Q: The target is an ankyrin repeat domain-containing protein from Wolbachia.

Target sequence: MVTNTEIEQLKNELFAAVKEDNLQKAKECIEKIPEENISKIVNSKRQGDTPLQVAVLKNNFEMVKLLIDNYADVNAKDYTERPVLYHCVTSRYCSAQIVESLINNGASTSGKFTDGGGFLSLLYWAVTRG

Starting minibinder sequence: LSDFWREFARGNPDLERLIDALEAVEEDGGRSRRDLRRVRRLAERYARKFPDTPMGVVVRIQLERARAA

In silico complex, binder last:
Amino acid sequence: MVTNTEIEQLKNELFAAVKEDNLQKAKECIEKIPEENISKIVNSKRQGDTPLQVAVLKNNFEMVKLLIDNYADVNAKDYTERPVLYHCVTSRYCSAQIVESLINNGASTSGKFTDGGGFLSLLYWAVTRG
Amino acid sequence: LSDFWREFARGNPDLERLIDALEAVEEDGGRSRRDLRRVRRLAERYARKFPDTPMGVVVRIQLERARAA
């Protein structure tokens, strides 16, 4: 049983580890989190970003994998209402490995904000009709 | 299809051609079989040419999903 103060400390530790690209520190932080709190802490936000969004923007595949393995929501949206896949596809620094991992773990390739105006949805629709 | 994608594709002729083809299909509501086939051809080419890029991966995955549907 962890207190609210300990929960906030664990959130701070996780965000710091992700921001520093410190995979070992992130693993250690997650190991301290009781099973019932993992999803809440892993999907918490700092200034509108989840840890997964920070890891994707830093192009850190191993951190992305760690977070997904610990219940990170691949469809969580930032303060602009854009999911992480949008940022990956529209950025040239995000790796193909990260994109494939996001999609394999349920990142939507459809919907209004998944691709900045429906490029992926229109592509899917067009190729299925043809 | 937003102006973002046209600006994003600027300087990448393979992506510009795919965007142009998608806009044509969107404008016509998908009524032209020729335009639909052109989208598929351009998407297949893009995925083959740029397989290790984020855009190449998502184009490939959409093509794979379409074949499975």
């Amino acid at each position: 049983m962890v207190t609210n103060t300990e929960i906030e400390q664990l959130k701070n530790e996780l965000f710091a580890a992700v921001k520093e690209d410190n995979l070992q520190k992130a693993k250690e932080c997650i190991e301290k989190i009781p099973e019932e709190n993992i999803s809440k802490i892993v999907n918490s936000k700092r200034q509108g970003d989840t840890p997964l969004q920070v890891a994707v923007l830093k192009n850190n595949f191993e951190m992305v994998k760690l977070l997904i393995d610990n219940y990170a929501d691949v469809n969580a949206k930032d303060y602009t209402e854009r999911p992480v896949l949008y940022h990956c596809v529209t950025s040239r620094y995000c790796s193909a490995q990260i994109v494939e991992s996001l999609i394999n773990n349920g990142a939507s390739t459809s919907g209004k904000f998944t691709d900045g105006g429906g490029f992926l949805s229109l592509l899917y629709w067009a190729v299925t009709r043809g | 299809l937003s102006d973002f994608w046209r600006e994003f594709a600027r300087g990448n002729p393979d992506l510009e051609r795919l965007i142009d083809a998608l806009e044509a299909v969107e404008e016509d509501g998908g009524r032209s079989r020729r335009d639909l086939r052109r989208v598929r051809r351009l998407a297949e080419r893009y995925a083959r040419k740029f397989p290790d890029t984020p855009m190449g991966v998502v184009v490939r995955i959409q093509l794979e999903r379409a074949r499975a549907a």

A: All structures and outcomes here are computed predictions, not experimental measurements.

Q: What does the binder variant Leu1Met + Asp52Asn do to target engagement?

A: It probably weakens it, so the starting design remains the template. At the binder's tip, methionine keeps target Phe119 but loses Leu122. Loop position 52 only grazes target Ala96 either way, and binder Val58 loses target Val89. Neither mutation can be blamed alone.

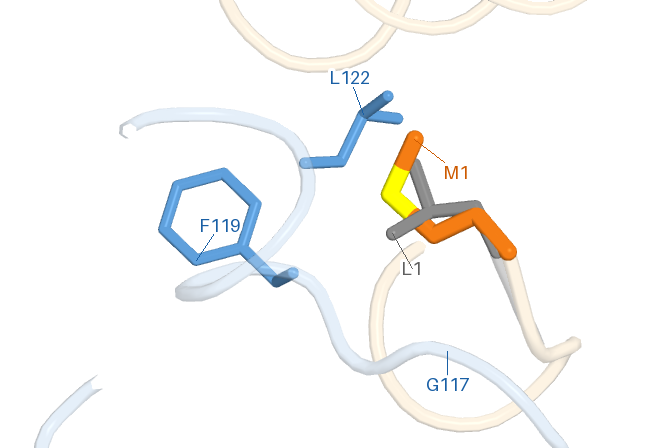
Leu1Met near target Phe119 and Leu122, with the old side chain gray, the new one orange and target residues blue. Dashes in these pictures mark polar contacts in a single prediction; the description keeps to bonds found in a majority of the models.

Q: Is the interaction likely to be reinforced by Leu1Met + Arg40Thr?

A: Yes, likely reinforced, and this becomes the template. Binder Met1 again loses target Leu122. In helix 3, threonine gives up arginine's hydrogen bond to the backbone of target Val127. Binder Leu18 gains target Phe119, but the contacts don't readily explain the improvement.

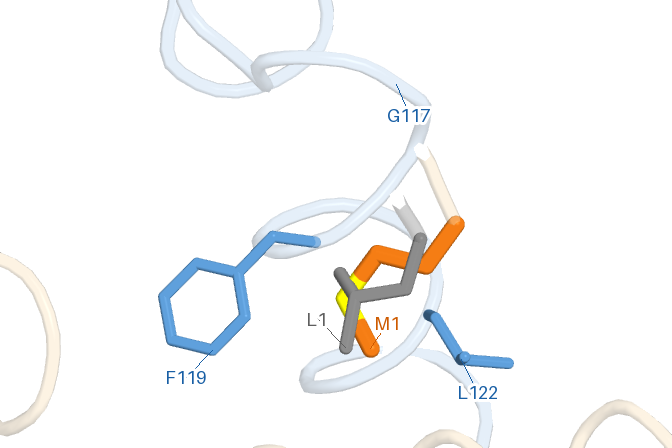
Leu1Met beside target Gly117, Phe119 and Leu122.

Q: Give a verdict on Gly30Ala + Arg33Lys: tighter, looser or the same?

A: Predicted looser, so neither is kept. Binder Gly30, in a loop, and Arg33, in helix 3, both hydrogen-bond to target Arg129. Both bonds disappear, and alanine's new contact with target Trp125 apparently fails to compensate.

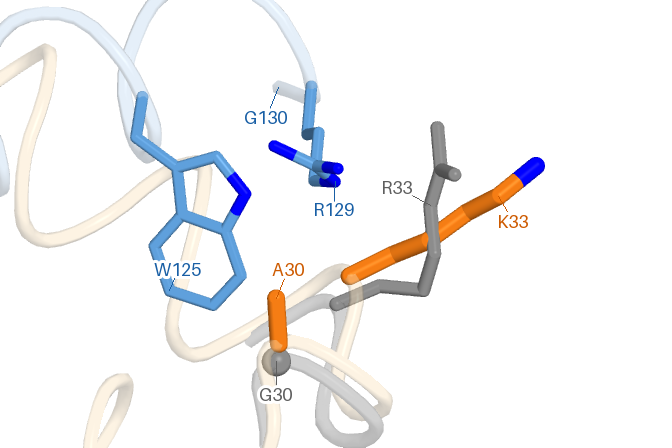
Gly30Ala + Arg33Lys near target Trp125, Arg129 and Gly130.

Q: Does Glu16Ala + Leu22Val + Ile61Thr weaken or strengthen the binder's grip?

A: It strengthens the modelled grip, and all three join the template. In helix 2, position 16 has no steady target contact, while the smaller Val22 retains target Phe119, Leu122 and Leu123. In helix 4, Thr61 keeps target Ile103 and adds Thr109. Threonine may suit that partly polar spot, though its contribution isn't isolated.

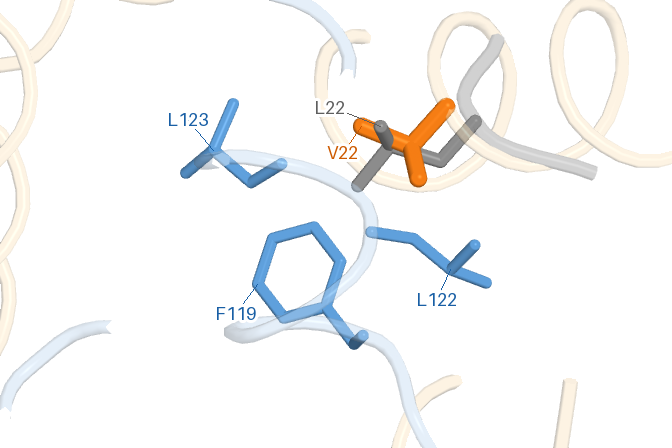
Leu22Val with target Phe119, Leu122 and Leu123.

Q: Does Ile19Val + Val25Ala + Glu26Ala outperform the template?

A: No, predicted binding is on par, and the template stays. Along helix 2, Val19 still meets target Phe119 and Ala26 still meets target Leu122, while Ala25 only brushes target Trp125. A hydrogen bond gained between binder Arg65 and target Thr109 may offset the lost packing.

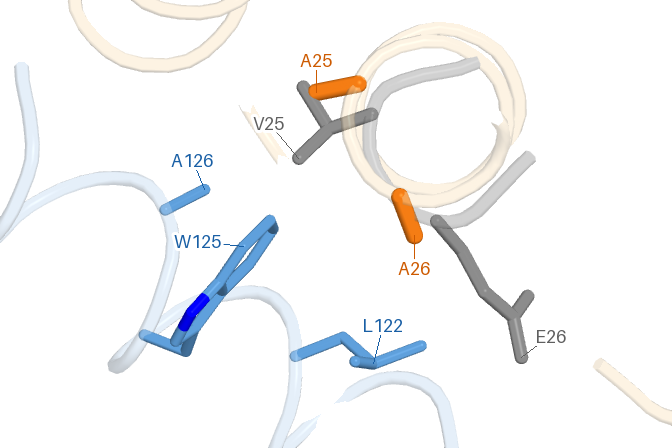
Val25Ala + Glu26Ala near target Leu122, Trp125 and Ala126.

Q: Should Ala43His + Pro54Thr + Ala66Leu be considered a downgrade?

A: Yes, a large predicted downgrade, with no reliable bound structure. In the template, Ala43 in helix 3 skims target Leu123 and Val127. In helix 4, Pro54 rests on target Val89, Ser95 and Val99, and Ala66 on target Val127 and Thr128. Added bulk or the loss of proline's rigidity could be responsible.

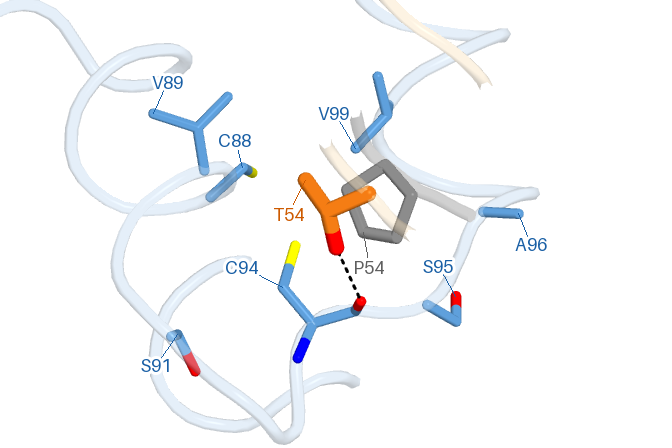
Pro54Thr among target Val89, Ser95 and Val99.

Q: Predict the consequence of Val25Ala + Ala47Val for engagement.

A: Probably weaker engagement. Position 25 nearly loses target Trp125, while position 47 in helix 3 has no lasting target contact either way. Val25Ala also appears in the earlier neutral variant, so lost packing is at most a partial explanation; Val47 might disturb the binder's own fold.

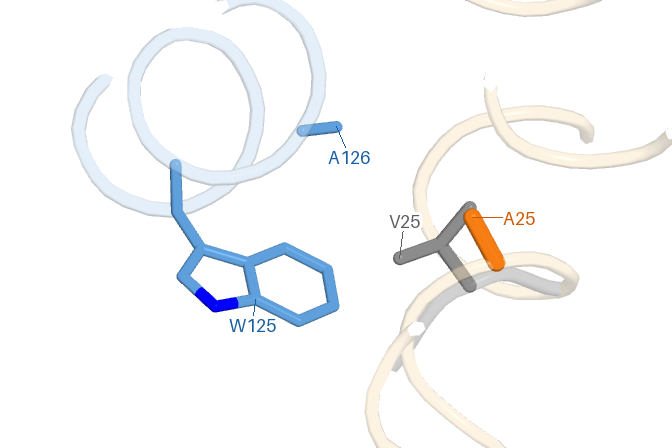
Val25Ala beside target Trp125 and Ala126.

Q: Is Phe8Met + Ile19Met likely to reinforce the interaction?

A: No, it is likely to undermine it severely. Position 8 in helix 1 still touches target Thr90, and position 19 target Phe119. However, binder Trp5 loses target Thr90, binder Met55 loses target Phe119, and binder Thr61 loses target Thr109. Flexible methionines may support the surrounding interface less well than aromatic and branched side chains.

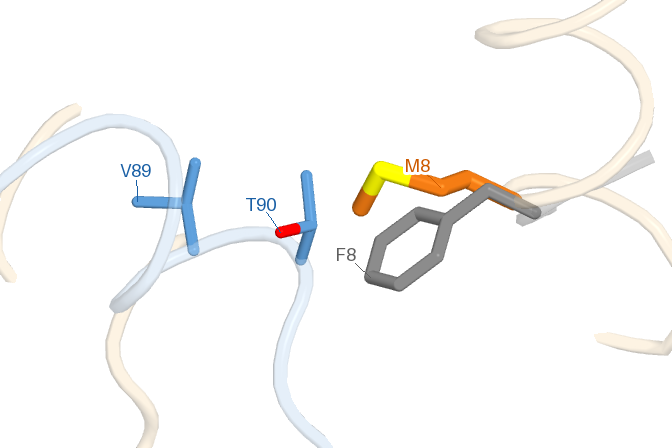
Phe8Met beside target Val89 and Thr90.

Q: Tighter, looser or the same with Thr61Ile + Leu63Asn + Ala66Trp?

A: Predicted far looser, with no dependable placement on the target. Thr61Ile restores a residue that docks in earlier templates, so suspicion falls on its helix 4 companions. Asparagine puts a polar group where leucine meets target Val127, and tryptophan may be too large to fit against target Val127 and Thr128.

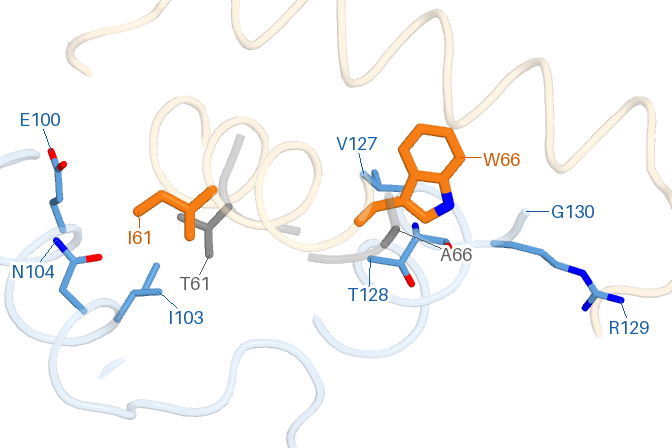
Thr61Ile + Ala66Trp near target Ile103, Val127 and Thr128.

Q: Does Thr53Ser + Gln62Glu weaken or strengthen the grip?

A: It greatly weakens the predicted grip. Loop position 53 just grazes target Ala96 in both forms. In helix 4, Gln62 hydrogen-bonds to the backbones of target Thr109 and Leu120, whereas glutamate bonds only to Thr109 and loses packing against target Leu123 and Tyr124. Glutamate lacks glutamine's hydrogen-bond donor and brings a charge beside hydrophobic residues, which plausibly explains the drop.

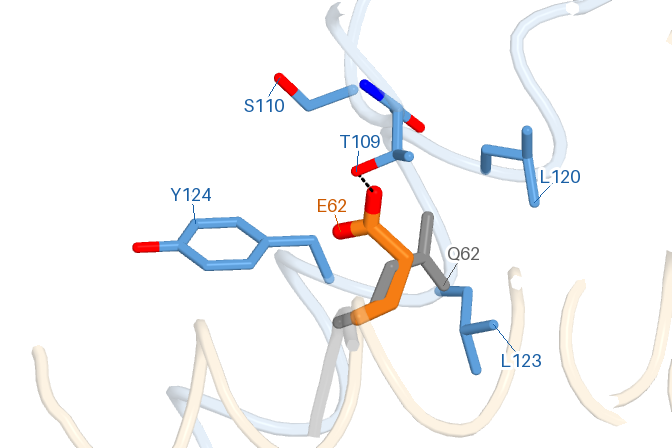
Gln62Glu among target Thr109, Leu120, Leu123 and Tyr124.

Q: Is it fair to say Leu15Val + Val25Leu + Ala66Ser outperforms the template?

A: No, it is predicted to underperform by a wide margin. Shortening Leu15 in helix 2 removes its contact with target Phe119. Binder Leu25 keeps target Trp125 and adds Ala126, while binder Ser66 still meets target Val127 and Thr128. The lost aromatic partner or serine's polarity may be costly.

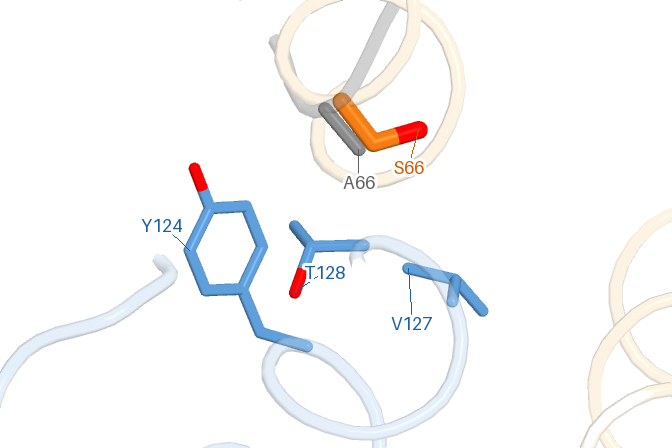
Ala66Ser beside target Tyr124, Val127 and Thr128.

Q: Is Leu15Val + Ala66Gly a downgrade from the template?

A: Yes, a steep computed downgrade. Binder Val15 again misses target Phe119. Glycine at 66 scarcely reaches target Tyr124, Val127 and Thr128, and tends to destabilize helices. Both Leu15Val variants also change Ala66, so the two positions' effects can't be separated.

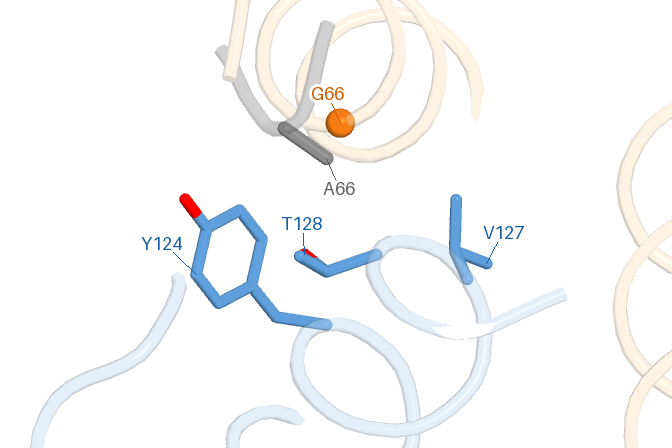
Ala66Gly beside target Tyr124, Val127 and Thr128.

Q: What does Ile19Val + Glu27Arg mean for engagement?

A: Probably stronger engagement, and both helix 2 mutations enter the template. Val19 keeps target Phe119, and position 27 makes no steady target contact before or after, so the contacts leave the gain unexplained. Since Ile19Val also occurs in the neutral variant, the charge reversal might contribute.

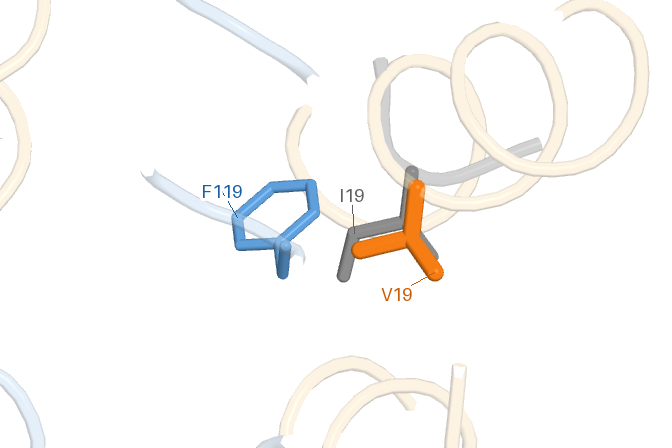
Ile19Val beside target Phe119.

Q: Is the interaction likely to be reinforced by Phe4Trp + Glu26Leu?

A: No, likely much undermined. In helix 1, Trp4 keeps target Thr90 and adds Tyr86 and Gly116, while binder Leu26 stays on target Leu122. Yet binder Leu18 and Val22 lose target Leu123, and binder Met55 loses target Leu120. The larger ring may shift the binder at the expense of that hydrophobic packing.

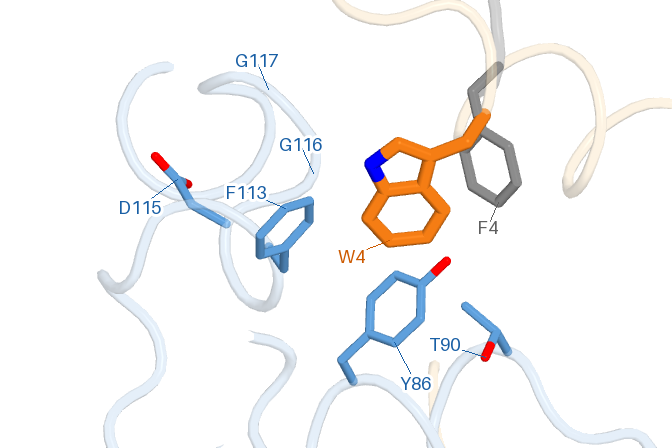
Phe4Trp near target Tyr86, Thr90 and Gly116.

Q: What is the verdict on Gly29Phe + Met55Tyr: tighter, looser or the same?

A: Predicted much looser, with no trustworthy complex. In the template, loop residue Gly29 lightly touches target Trp125, and Met55 in helix 4 nestles against target Val89, Phe119 and Leu120. A rigid, polar-tipped tyrosine may not fit there, or the loop may need glycine's flexibility.

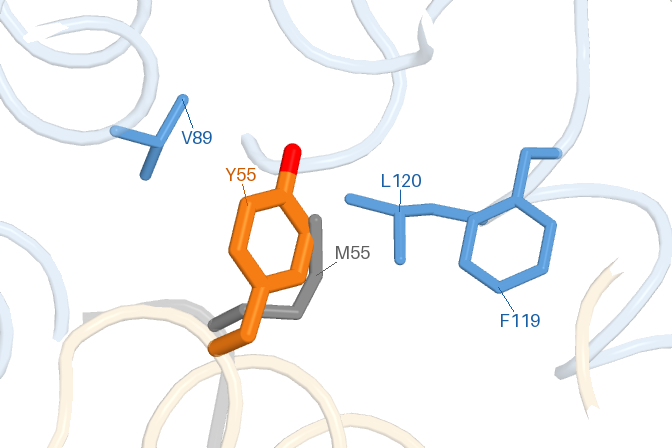
Met55Tyr among target Val89, Phe119 and Leu120.

Q: Does Glu26Ala + Pro54Ile weaken or strengthen the grip?

A: It sharply weakens the expected grip, and no convincing docking emerges. Binder Glu26 lies against target Leu122, a contact alanine preserves in the neutral variant. That points toward Pro54Ile: proline probably shapes the start of helix 4 against target Val89, Ser95 and Val99.

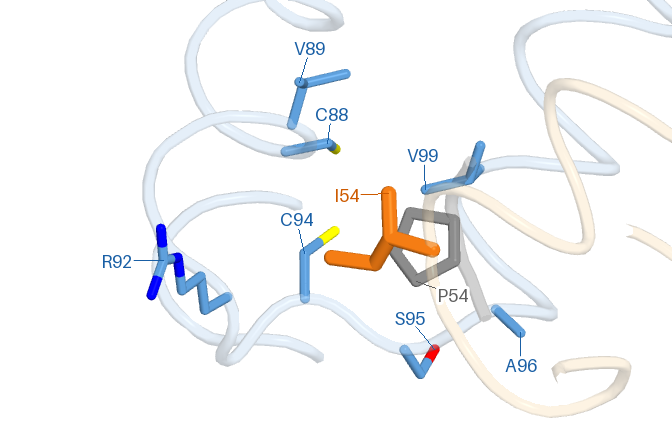
Pro54Ile among target Val89, Ser95 and Val99.

Q: Which design is best overall?

A: The one carrying Leu1Met + Glu16Ala + Ile19Val + Leu22Val + Glu27Arg + Arg40Thr + Ile61Thr. Its predicted binding is far better than the start's, and its interface is modelled with confidence.

Final sequence: MSDFWREFARGNPDLARLVDAVEAVERDGGRSRRDLRRVTRLAERYARKFPDTPMGVVVRTQLERARAA

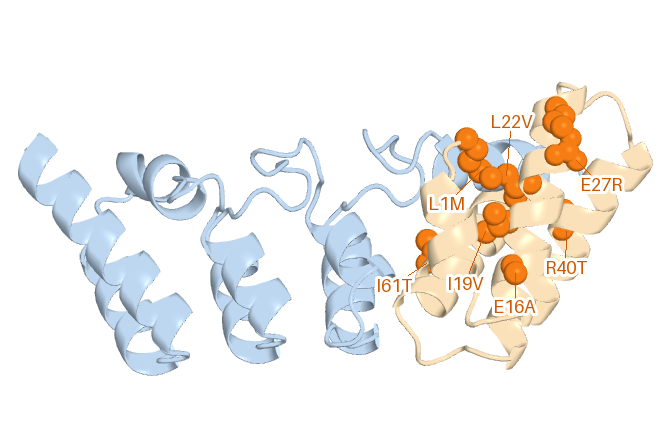
The final complex, with the target pale blue, the binder pale orange and side chains that differ from the start as orange spheres.

Q: What does this target want from a binder?

A: The predictions favor hydrophobic cover for target Phe119, Leu120, Leu122 and Leu123, supplied by binder Met1, Leu18, Val19, Val22 and Met55. Around that patch, the binder's aromatic Phe4, Trp5 and Phe8 meet target Thr90, and its aliphatic Val25, Leu36 and Val39 cover target Trp125 and Ala126.

Along binder helix 4, they favor rigid Pro54, nonpolar Val57, Val58 and Leu63, compact Thr61 and small Ala66. Binder Gln62 offers a neutral amide to the target backbone, and binder Arg60 forms a salt bridge with target Glu100.

Because the mutations come in groups, the cautions are inferences: avoid replacing binder Pro54 or Ala66, charging position 62, shortening Leu15, removing the ring of Phe8, enlarging positions 4 or 55, or breaking hydrogen bonds to target Arg129. Overall, the predictions favor a close fit over added bulk.